The target is a copper chaperone from Sinomicrobium, or possibly one domain of it, and the binder is an antibody Fv made of a VH and a VL chain.

Target sequence: MKKEIPAIVEIFRTDITDPVRADICALVLSRHFPHAGIDFDLEDTDHILRIEDSDIDPEGIISVLKSMGITGDLL

Starting design: VH: QVQLQESGPGLVKPSQTLSLSCTVSGGSIISDYVLWSWIRQYPGKGLEWIGYILNGEITRYNPSLKSRITISQHTSENQFSLKLNSVTVADTAVYYCARLAHTEDTGTAFDIWGQGTMVTVSS VL: QSVLTQPPSASGSPGQSVTISCTGTSSDVGLLDSVSWYQHHPGKAPKLIISEVNKRPSGVPDRFSGSKSGNTASLTVSGLQAEDEAEYYCSSHDGTIPIVFGGGTKLTVL

The two are predicted to dock like this:
Amino acid sequence: MKKEIPAIVEIFRTDITDPVRADICALVLSRHFPHAGIDFDLEDTDHILRIEDSDIDPEGIISVLKSMGITGDLL
Amino acid sequence: QVQLQESGPGLVKPSQTLSLSCTVSGGSIISDYVLWSWIRQYPGKGLEWIGYILNGEITRYNPSLKSRITISQHTSENQFSLKLNSVTVADTAVYYCARLAHTEDTGTAFDIWGQGTMVTVSS
Amino acid sequence: QSVLTQPPSASGSPGQSVTISCTGTSSDVGLLDSVSWYQHHPGKAPKLIISEVNKRPSGVPDRFSGSKSGNTASLTVSGLQAEDEAEYYCSSHDGTIPIVFGGGTKLTVL
Repeated sequence: MKKEIPAIVEIFRTDITDPVRADICALVLSRHFPHAGIDFDLEDTDHILRIEDSDIDPEGIISVLKSMGITGDLL
Repeated sequence: QVQLQESGPGLVKPSQTLSLSCTVSGGSIISDYVLWSWIRQYPGKGLEWIGYILNGEITRYNPSLKSRITISQHTSENQFSLKLNSVTVADTAVYYCARLAHTEDTGTAFDIWGQGTMVTVSS
Repeated sequence: QSVLTQPPSASGSPGQSVTISCTGTSSDVGLLDSVSWYQHHPGKAPKLIISEVNKRPSGVPDRFSGSKSGNTASLTVSGLQAEDEAEYYCSSHDGTIPIVFGGGTKLTVL
């Protein structure tokens, strides 16, 4: 059995400022990226979204955010 | 049209667990965009948010109550529930279930409420 | 509750306008960009009137409007009618507590 390849981490600035939208966003992202670790740091002034996975498509993540009316920028 | 109805005992003794159910009719409880919520209103006072559950996977609770709350989703019965442990007279309130939805049209708001159920905590 | 303060009562005569305030009293409330307003007639379910400060859902009369200035959101009811007599609650989800409610305002139509 192969060991999992070390995870990649990508950081996004978002316009999500509240836990309610963050929870919805986290769940929707988990449907599109079912193996990803998804965490928000809403106390950061950039309203950070952290994605951890073995392979990350930043444009795919931004596209999902956009479908929810959320602005996201890769940092 | 989606409707919500609370059910459970109207009288609970101090130190016991308050258990309430909310039945969702006219639509499915399954959604990644809906937070199934509990809210209460004290006699002669305002509303207090208790917590919500998002599609059986993410829960959030009011920090003032979090050690005593469990909210669960019972998808096969199209219901969600509230358990509040170790109740006192201060937990006497009307309890509402409500749908917190995020849509382009309304943003994030409680767009559907149950009628409420009175729970009295008394010896 | 204590983090969103509303006057306990308001009143006006038929045809007049009344404004109900909702003031954030703690940094825990955030910027009040998400304020919603609920109408509650005794014995009925609460009803959403305004969301996201100033959005009026379909089916809500256009005499209801919302606004915000600084840490204060306002609900204005113009052209008051007897059916507007109810309790009104503001709510916000902009802060560290995911959802907070104001203490409520009892509106009397004279």

Every structure and binding effect described here is computed, and nothing has been measured. Numbering runs sequentially along each chain rather than following an antibody scheme. Binder residues are marked VH or VL, and unmarked residues belong to the target.

The starting design sits along a target helix, with VH making most of the contacts. In CDR-H1, VH Y33 and VH L35 cover a hydrophobic strip formed by V20, I24 and V28, while VH D32 pairs with R31. CDR-H2 lies against D23 and L27, forming salt bridges from VH R60 to D23 and from VH E57 to R31. At the start of the helix, VH L100 meets V20, VL P98 rests on P19, and VL H93 hydrogen-bonds to D18 in the adjoining loop.

Each trial modifies the best design so far, and its substitutions are carried forward only if it comes out ahead.

What does VH Y52S do? The tyrosine, in CDR-H2, leans on V20 and hydrogen-bonds to D23.

Result: The substitution is predicted to be strongly deleterious, and the variant cannot be placed reliably on the target. Serine keeps a hydroxyl, but it is probably too short to reach D23 or cover V20.

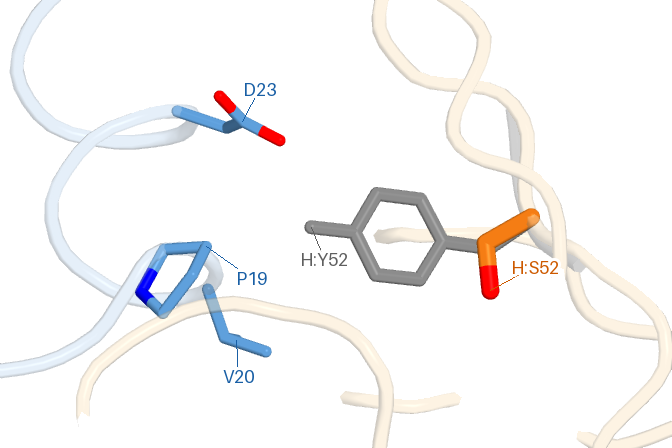
VH Y52S near target P19, V20 and D23, with the old side chain gray, the new one orange and the target's residues blue. Dashes in these pictures mark polar contacts in a single prediction; the text goes by what most predictions agree on, which may be fewer bonds.

How does VH R60W fare? The arginine lies against D23 and forms a salt bridge with it.

Result: It underperforms badly in silico. Tryptophan still touches D23, but the salt bridge is gone and contacts along the helix shift. An aromatic ring is probably a poor substitute for a positive charge beside this carboxylate.

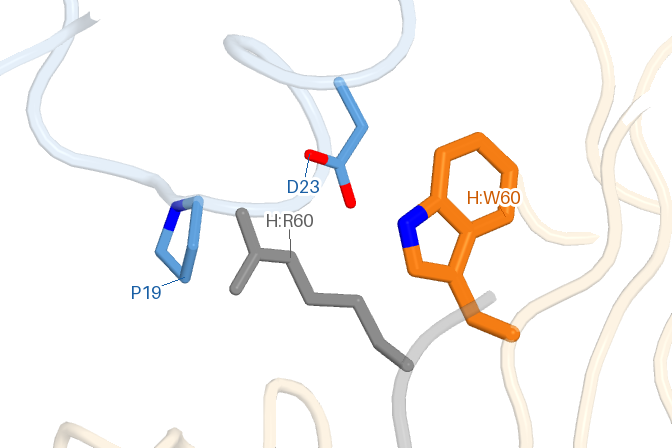
VH R60W with target P19 and D23.

What happens with VH D32Q? This aspartate contacts L27 and R31, making a salt bridge to the latter.

Result: The change is predicted to diminish binding sharply. Glutamine only grazes the helix, while VH L54 loses I24 and VH E57 loses L27. Giving up the charge that pairs with R31 is a likely part of the cost.

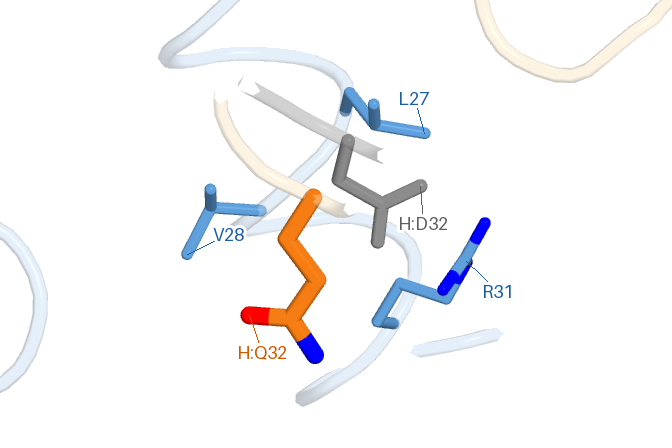
VH D32Q with target L27, V28 and R31.

And VH D32P, which replaces the same partner of L27 and R31 with a rigid ring?

Result: Proline is predicted to be deleterious too, though less so than glutamine. It hardly reaches the helix and cannot form a salt bridge, and VH L100 also loses V20. The contacts do not explain why the penalty is smaller.

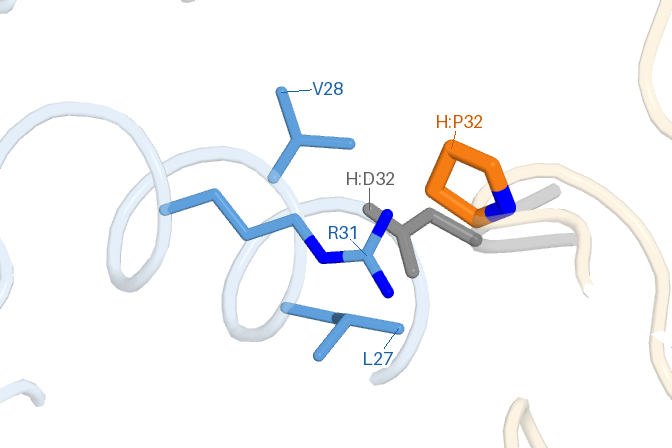
VH D32P beside target L27, V28 and R31.

What about VH N55Q/VL G95I? Both sit at the rim, the asparagine skimming L27 and R31 and the glycine skimming P19.

Result: The pair underperforms in silico. VH Q55 settles against L27, and VL I95 remains marginal. Meanwhile VH Y33 and VH L54 lose I24, and VH E57 loses L27, so the new rim contact may come at the expense of central ones. This trial cannot separate the two substitutions.

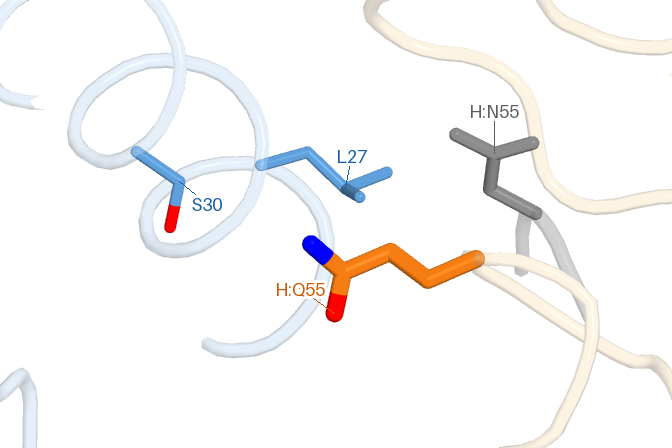
VH N55Q with target L27 and S30.

What comes of VH T108V/VL P98V? The threonine, in CDR-H3, brushes V20 and R21, and the proline, in CDR-L3, rests on P19.

Result: The combination is predicted to be neutral and is not kept. VH V108 makes a hydrophobic contact with V20, while VL V98 has no lasting hold on the target. The gain and the loss may cancel.

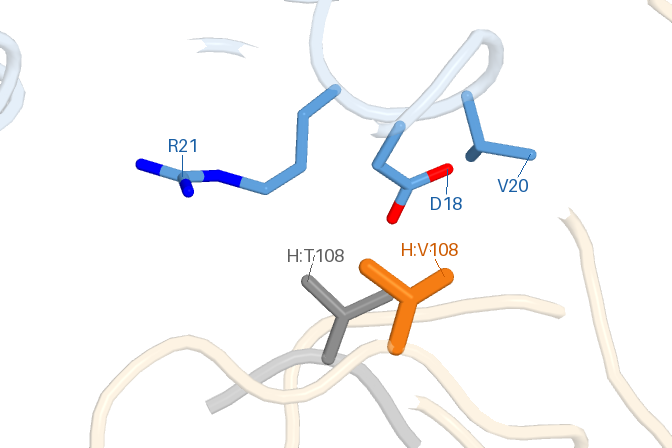
VH T108V with target D18, V20 and R21.

How does the design respond to VH D32G/Y52F? The aspartate pairs with R31 and touches L27, while the tyrosine covers V20 and hydrogen-bonds to D23.

Result: Together they are predicted to diminish binding, and the pose shifts. VH G32 loses regular contact, VH F52 moves to L27, and VH L54 leaves D23 and I24. Removing two polar anchors plausibly lets the binder slide, though their individual shares are unknown.

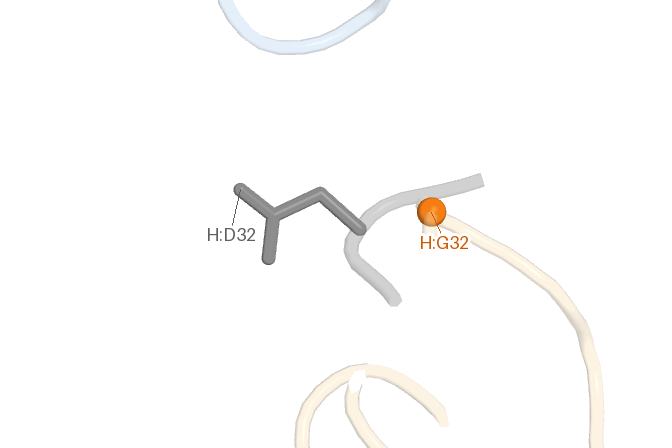
VH D32G, with no target residue close enough to be drawn.

What is the effect of VH E57D/I58L? The glutamate contacts L27 and forms a salt bridge with R31, and the isoleucine lies against D23.

Result: These chemically conservative changes are predicted to be deleterious. Neither new side chain stays in contact with the target. Aspartate may be too short to reach R31 from here, but the altered branching of leucine could also contribute.

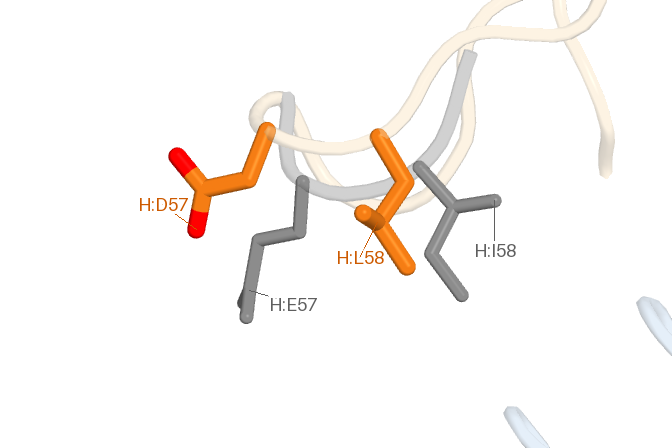
VH E57D/I58L, with no target residue near enough to appear.

What does VH D32E do? It lengthens the acidic side chain that meets L27 and R31 by one carbon.

Result: Glutamate underperforms in silico. It keeps the salt bridge to R31 but loses L27, although VH N55 picks up that residue. Charge alone seems insufficient here, and the shorter aspartate probably fits the space better.

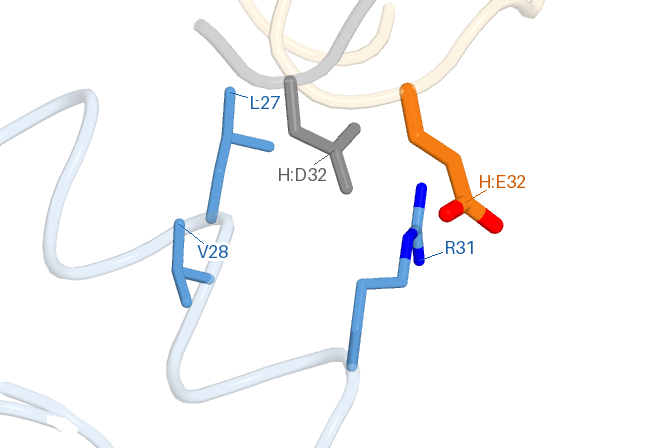
VH D32E next to target L27, V28 and R31.

How about VH I58M, at the isoleucine that lies against D23?

Result: Predicted binding is diminished. Methionine makes only glancing contact with D23, VH D32 and VH E57 lose L27, and VH L54 loses I24. The flexible chain may support the surrounding interface less well than the stiffer, branched isoleucine.

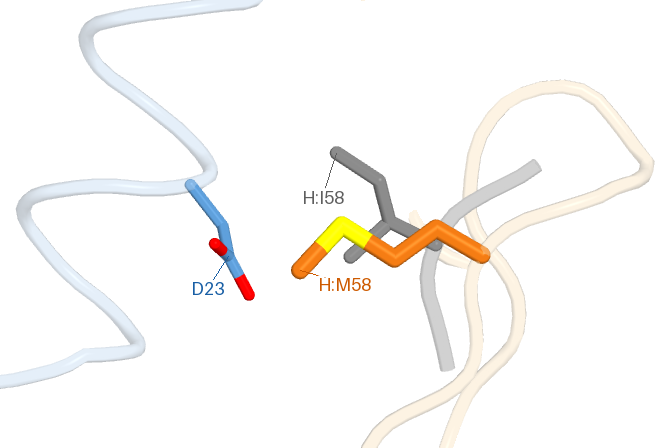
VH I58M with target D23.

What happens with VH Y52K/L54K? The tyrosine engages V20 and D23, and the leucine spans D23, I24 and L27.

Result: The pair is predicted to be severely deleterious, and no dependable binding arrangement emerges. Lysine could in principle pair with D23, but these positions also face hydrophobic side chains, where burying a charge is likely to be costly.

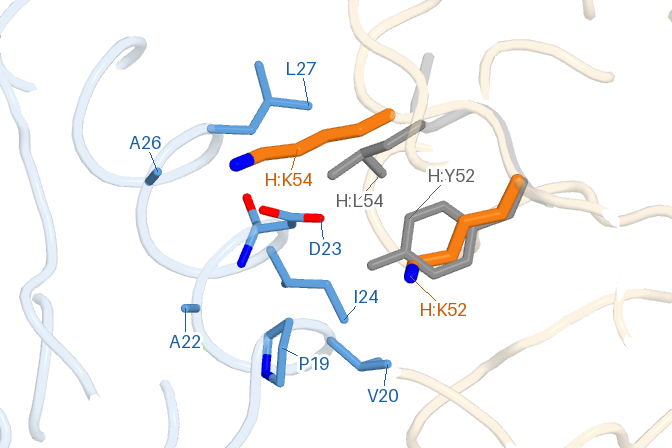
VH Y52K/L54K with target residues including V20, D23, I24 and L27.

What follows from VH I58H/VL D94H? The isoleucine contacts D23, and the aspartate, in CDR-L3, just skims T17 and D18.

Result: The predicted effect is neutral, so the pair is not carried forward. The binder adopts a different pose, with VH H58 making no consistent contact and VL H94 against R21. That rearrangement makes it hard to judge either substitution separately.

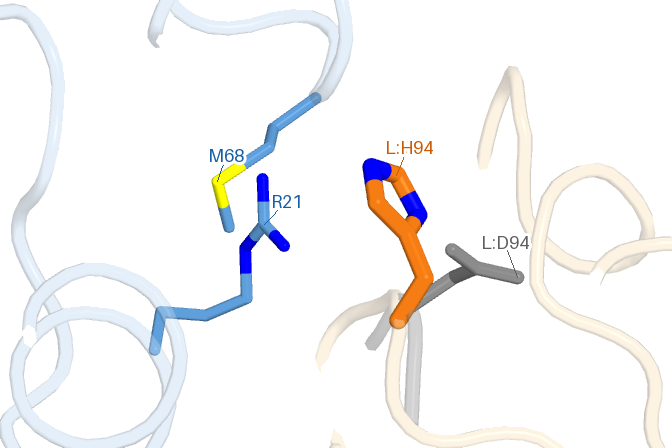
VL D94H with target R21 and M68.

How does VH R60Y fare in place of the arginine that forms a salt bridge with D23?

Result: Tyrosine underperforms by a wide margin in silico. It scarcely meets D23, and contacts with V20, I24 and L27 are lost elsewhere. Both aromatic replacements carry a large penalty, which suggests that the charge pair helps seat the binder.

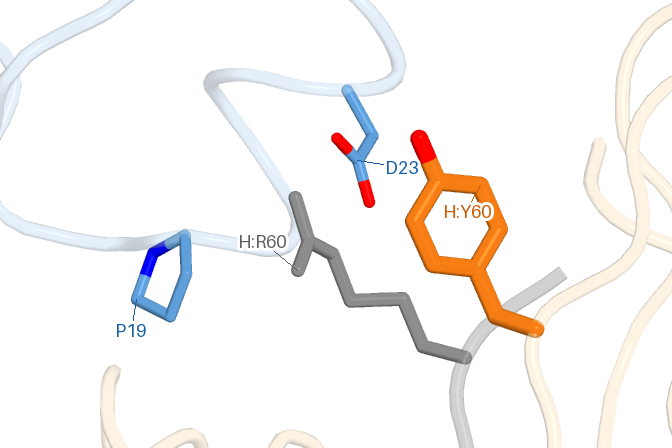
VH R60Y with target P19 and D23.

What about VH Y52S/L54V? This shrinks both the tyrosine at V20 and D23 and the leucine at D23, I24 and L27.

Result: The pair is predicted to diminish binding greatly, and the model finds no convincing placement. VH Y52S had a similar effect alone, so all we learn about valine is that it does not rescue the loss.

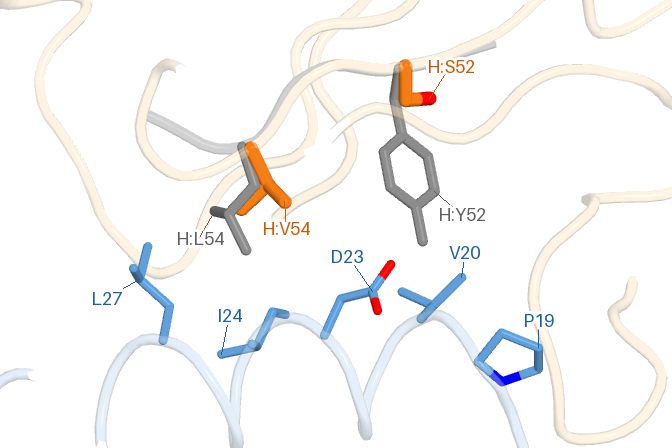
VH Y52S/L54V with target P19, V20, D23, I24 and L27.

What does VL D94L do? The aspartate sits at the edge of the interface, in faint contact with T17 and D18.

Result: The substitution is predicted to boost binding, and this variant becomes the best design so far. Leucine rests against D18, VL H93 also nestles against that residue, and VH I58 gains L27. Removing a negative charge beside the acidic D18 probably relieves repulsion and lets the loops approach.

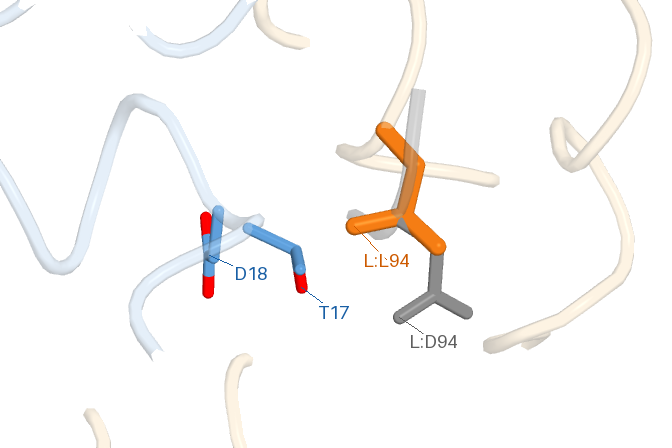
VL D94L with target T17 and D18.

With VL L94 in place, what does VH N55Q do by itself? The asparagine lightly brushes L27 and R31.

Result: It is predicted to be deleterious. Glutamine again reaches L27, but VH I58 loses its contact there. In both trials containing it, the longer side chain seems to displace a neighbor from L27 rather than add to the interface.

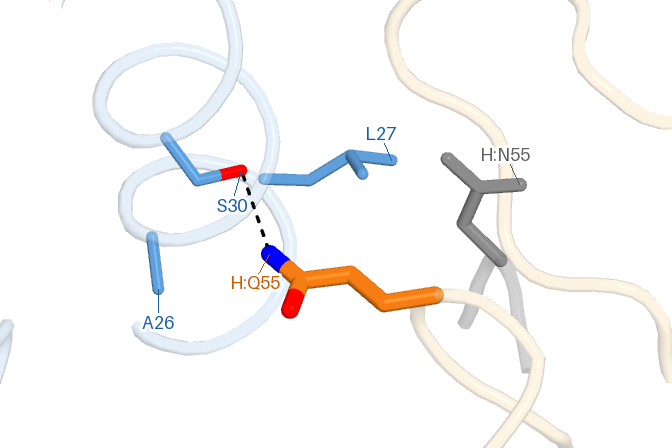
VH N55Q with target A26, L27 and S30.

What is the effect of VH Y33V? The tyrosine's ring covers I24 and V28.

Result: Valine underperforms in silico. It keeps I24 but no longer reaches V28, which suggests that a small hydrophobic side chain leaves too much of the strip uncovered.

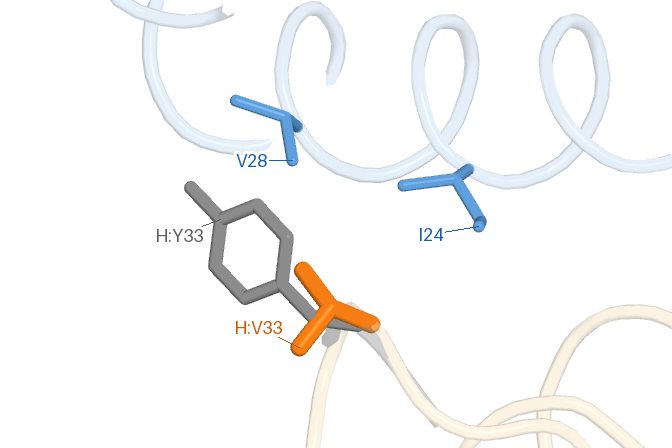
VH Y33V with target I24 and V28.

How does VH H102Y/E104D fare? Both lie in CDR-H3. In the best design so far, the histidine rests against R21 and hydrogen-bonds to it, while the glutamate has no persistent target contact.

Result: The pair is predicted to be beneficial and is kept. VH Y102 preserves both interactions with R21, and VH D104 stays off the target. VL H93 gains P19 and a hydrogen bond to the T17 backbone, and VL T96 reaches E43, although VL L94 loses D18. Tyrosine's larger ring may suit the arginine and subtly reseat the binder, but neither substitution was tried alone, so the credit belongs to the pair.

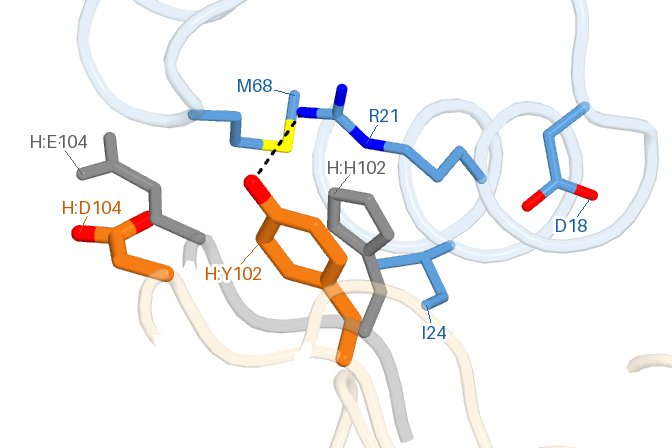
VH H102Y/E104D with target D18, R21, I24 and M68.

The best design overall combines VL D94L with VH H102Y/E104D. It outperforms the starting design in silico, and its interface is predicted with confidence.

Final design: VH: QVQLQESGPGLVKPSQTLSLSCTVSGGSIISDYVLWSWIRQYPGKGLEWIGYILNGEITRYNPSLKSRITISQHTSENQFSLKLNSVTVADTAVYYCARLAYTDDTGTAFDIWGQGTMVTVSS VL: QSVLTQPPSASGSPGQSVTISCTGTSSDVGLLDSVSWYQHHPGKAPKLIISEVNKRPSGVPDRFSGSKSGNTASLTVSGLQAEDEAEYYCSSHLGTIPIVFGGGTKLTVL

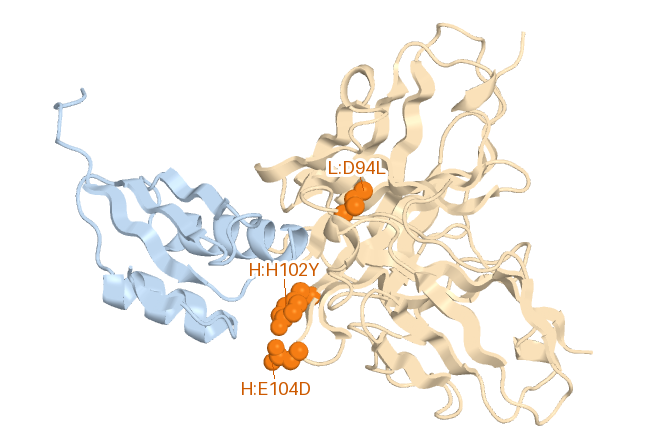
The whole final complex, with the target pale blue, the binder pale orange and the side chains that differ from the start as orange spheres.

For this target, the predictions favor a hydrophobic cover over V20, I24, L27 and V28, flanked by well-fitted charge pairs. They favor tyrosine at VH 52, serving both V20 and D23, and a large ring at VH 33 to span I24 and V28. VH L35, VH L54, VH I58 and VH L100 complete the cover, though not all were tested individually. D23 is best met by arginine at VH 60, and R31 by aspartate at VH 32, with VH E57 as a second acidic partner.

The predicted gains lie near the start of the helix: an uncharged leucine at VL 94 near D18, and tyrosine at VH 102 against R21, together with VH D104. The predictions argue against shrinking the tyrosines at VH 33 and VH 52, placing lysines together at VH 52 and VH 54, trading the salt bridges for neutral side chains, or lengthening VH 32 or VH 55 beside L27.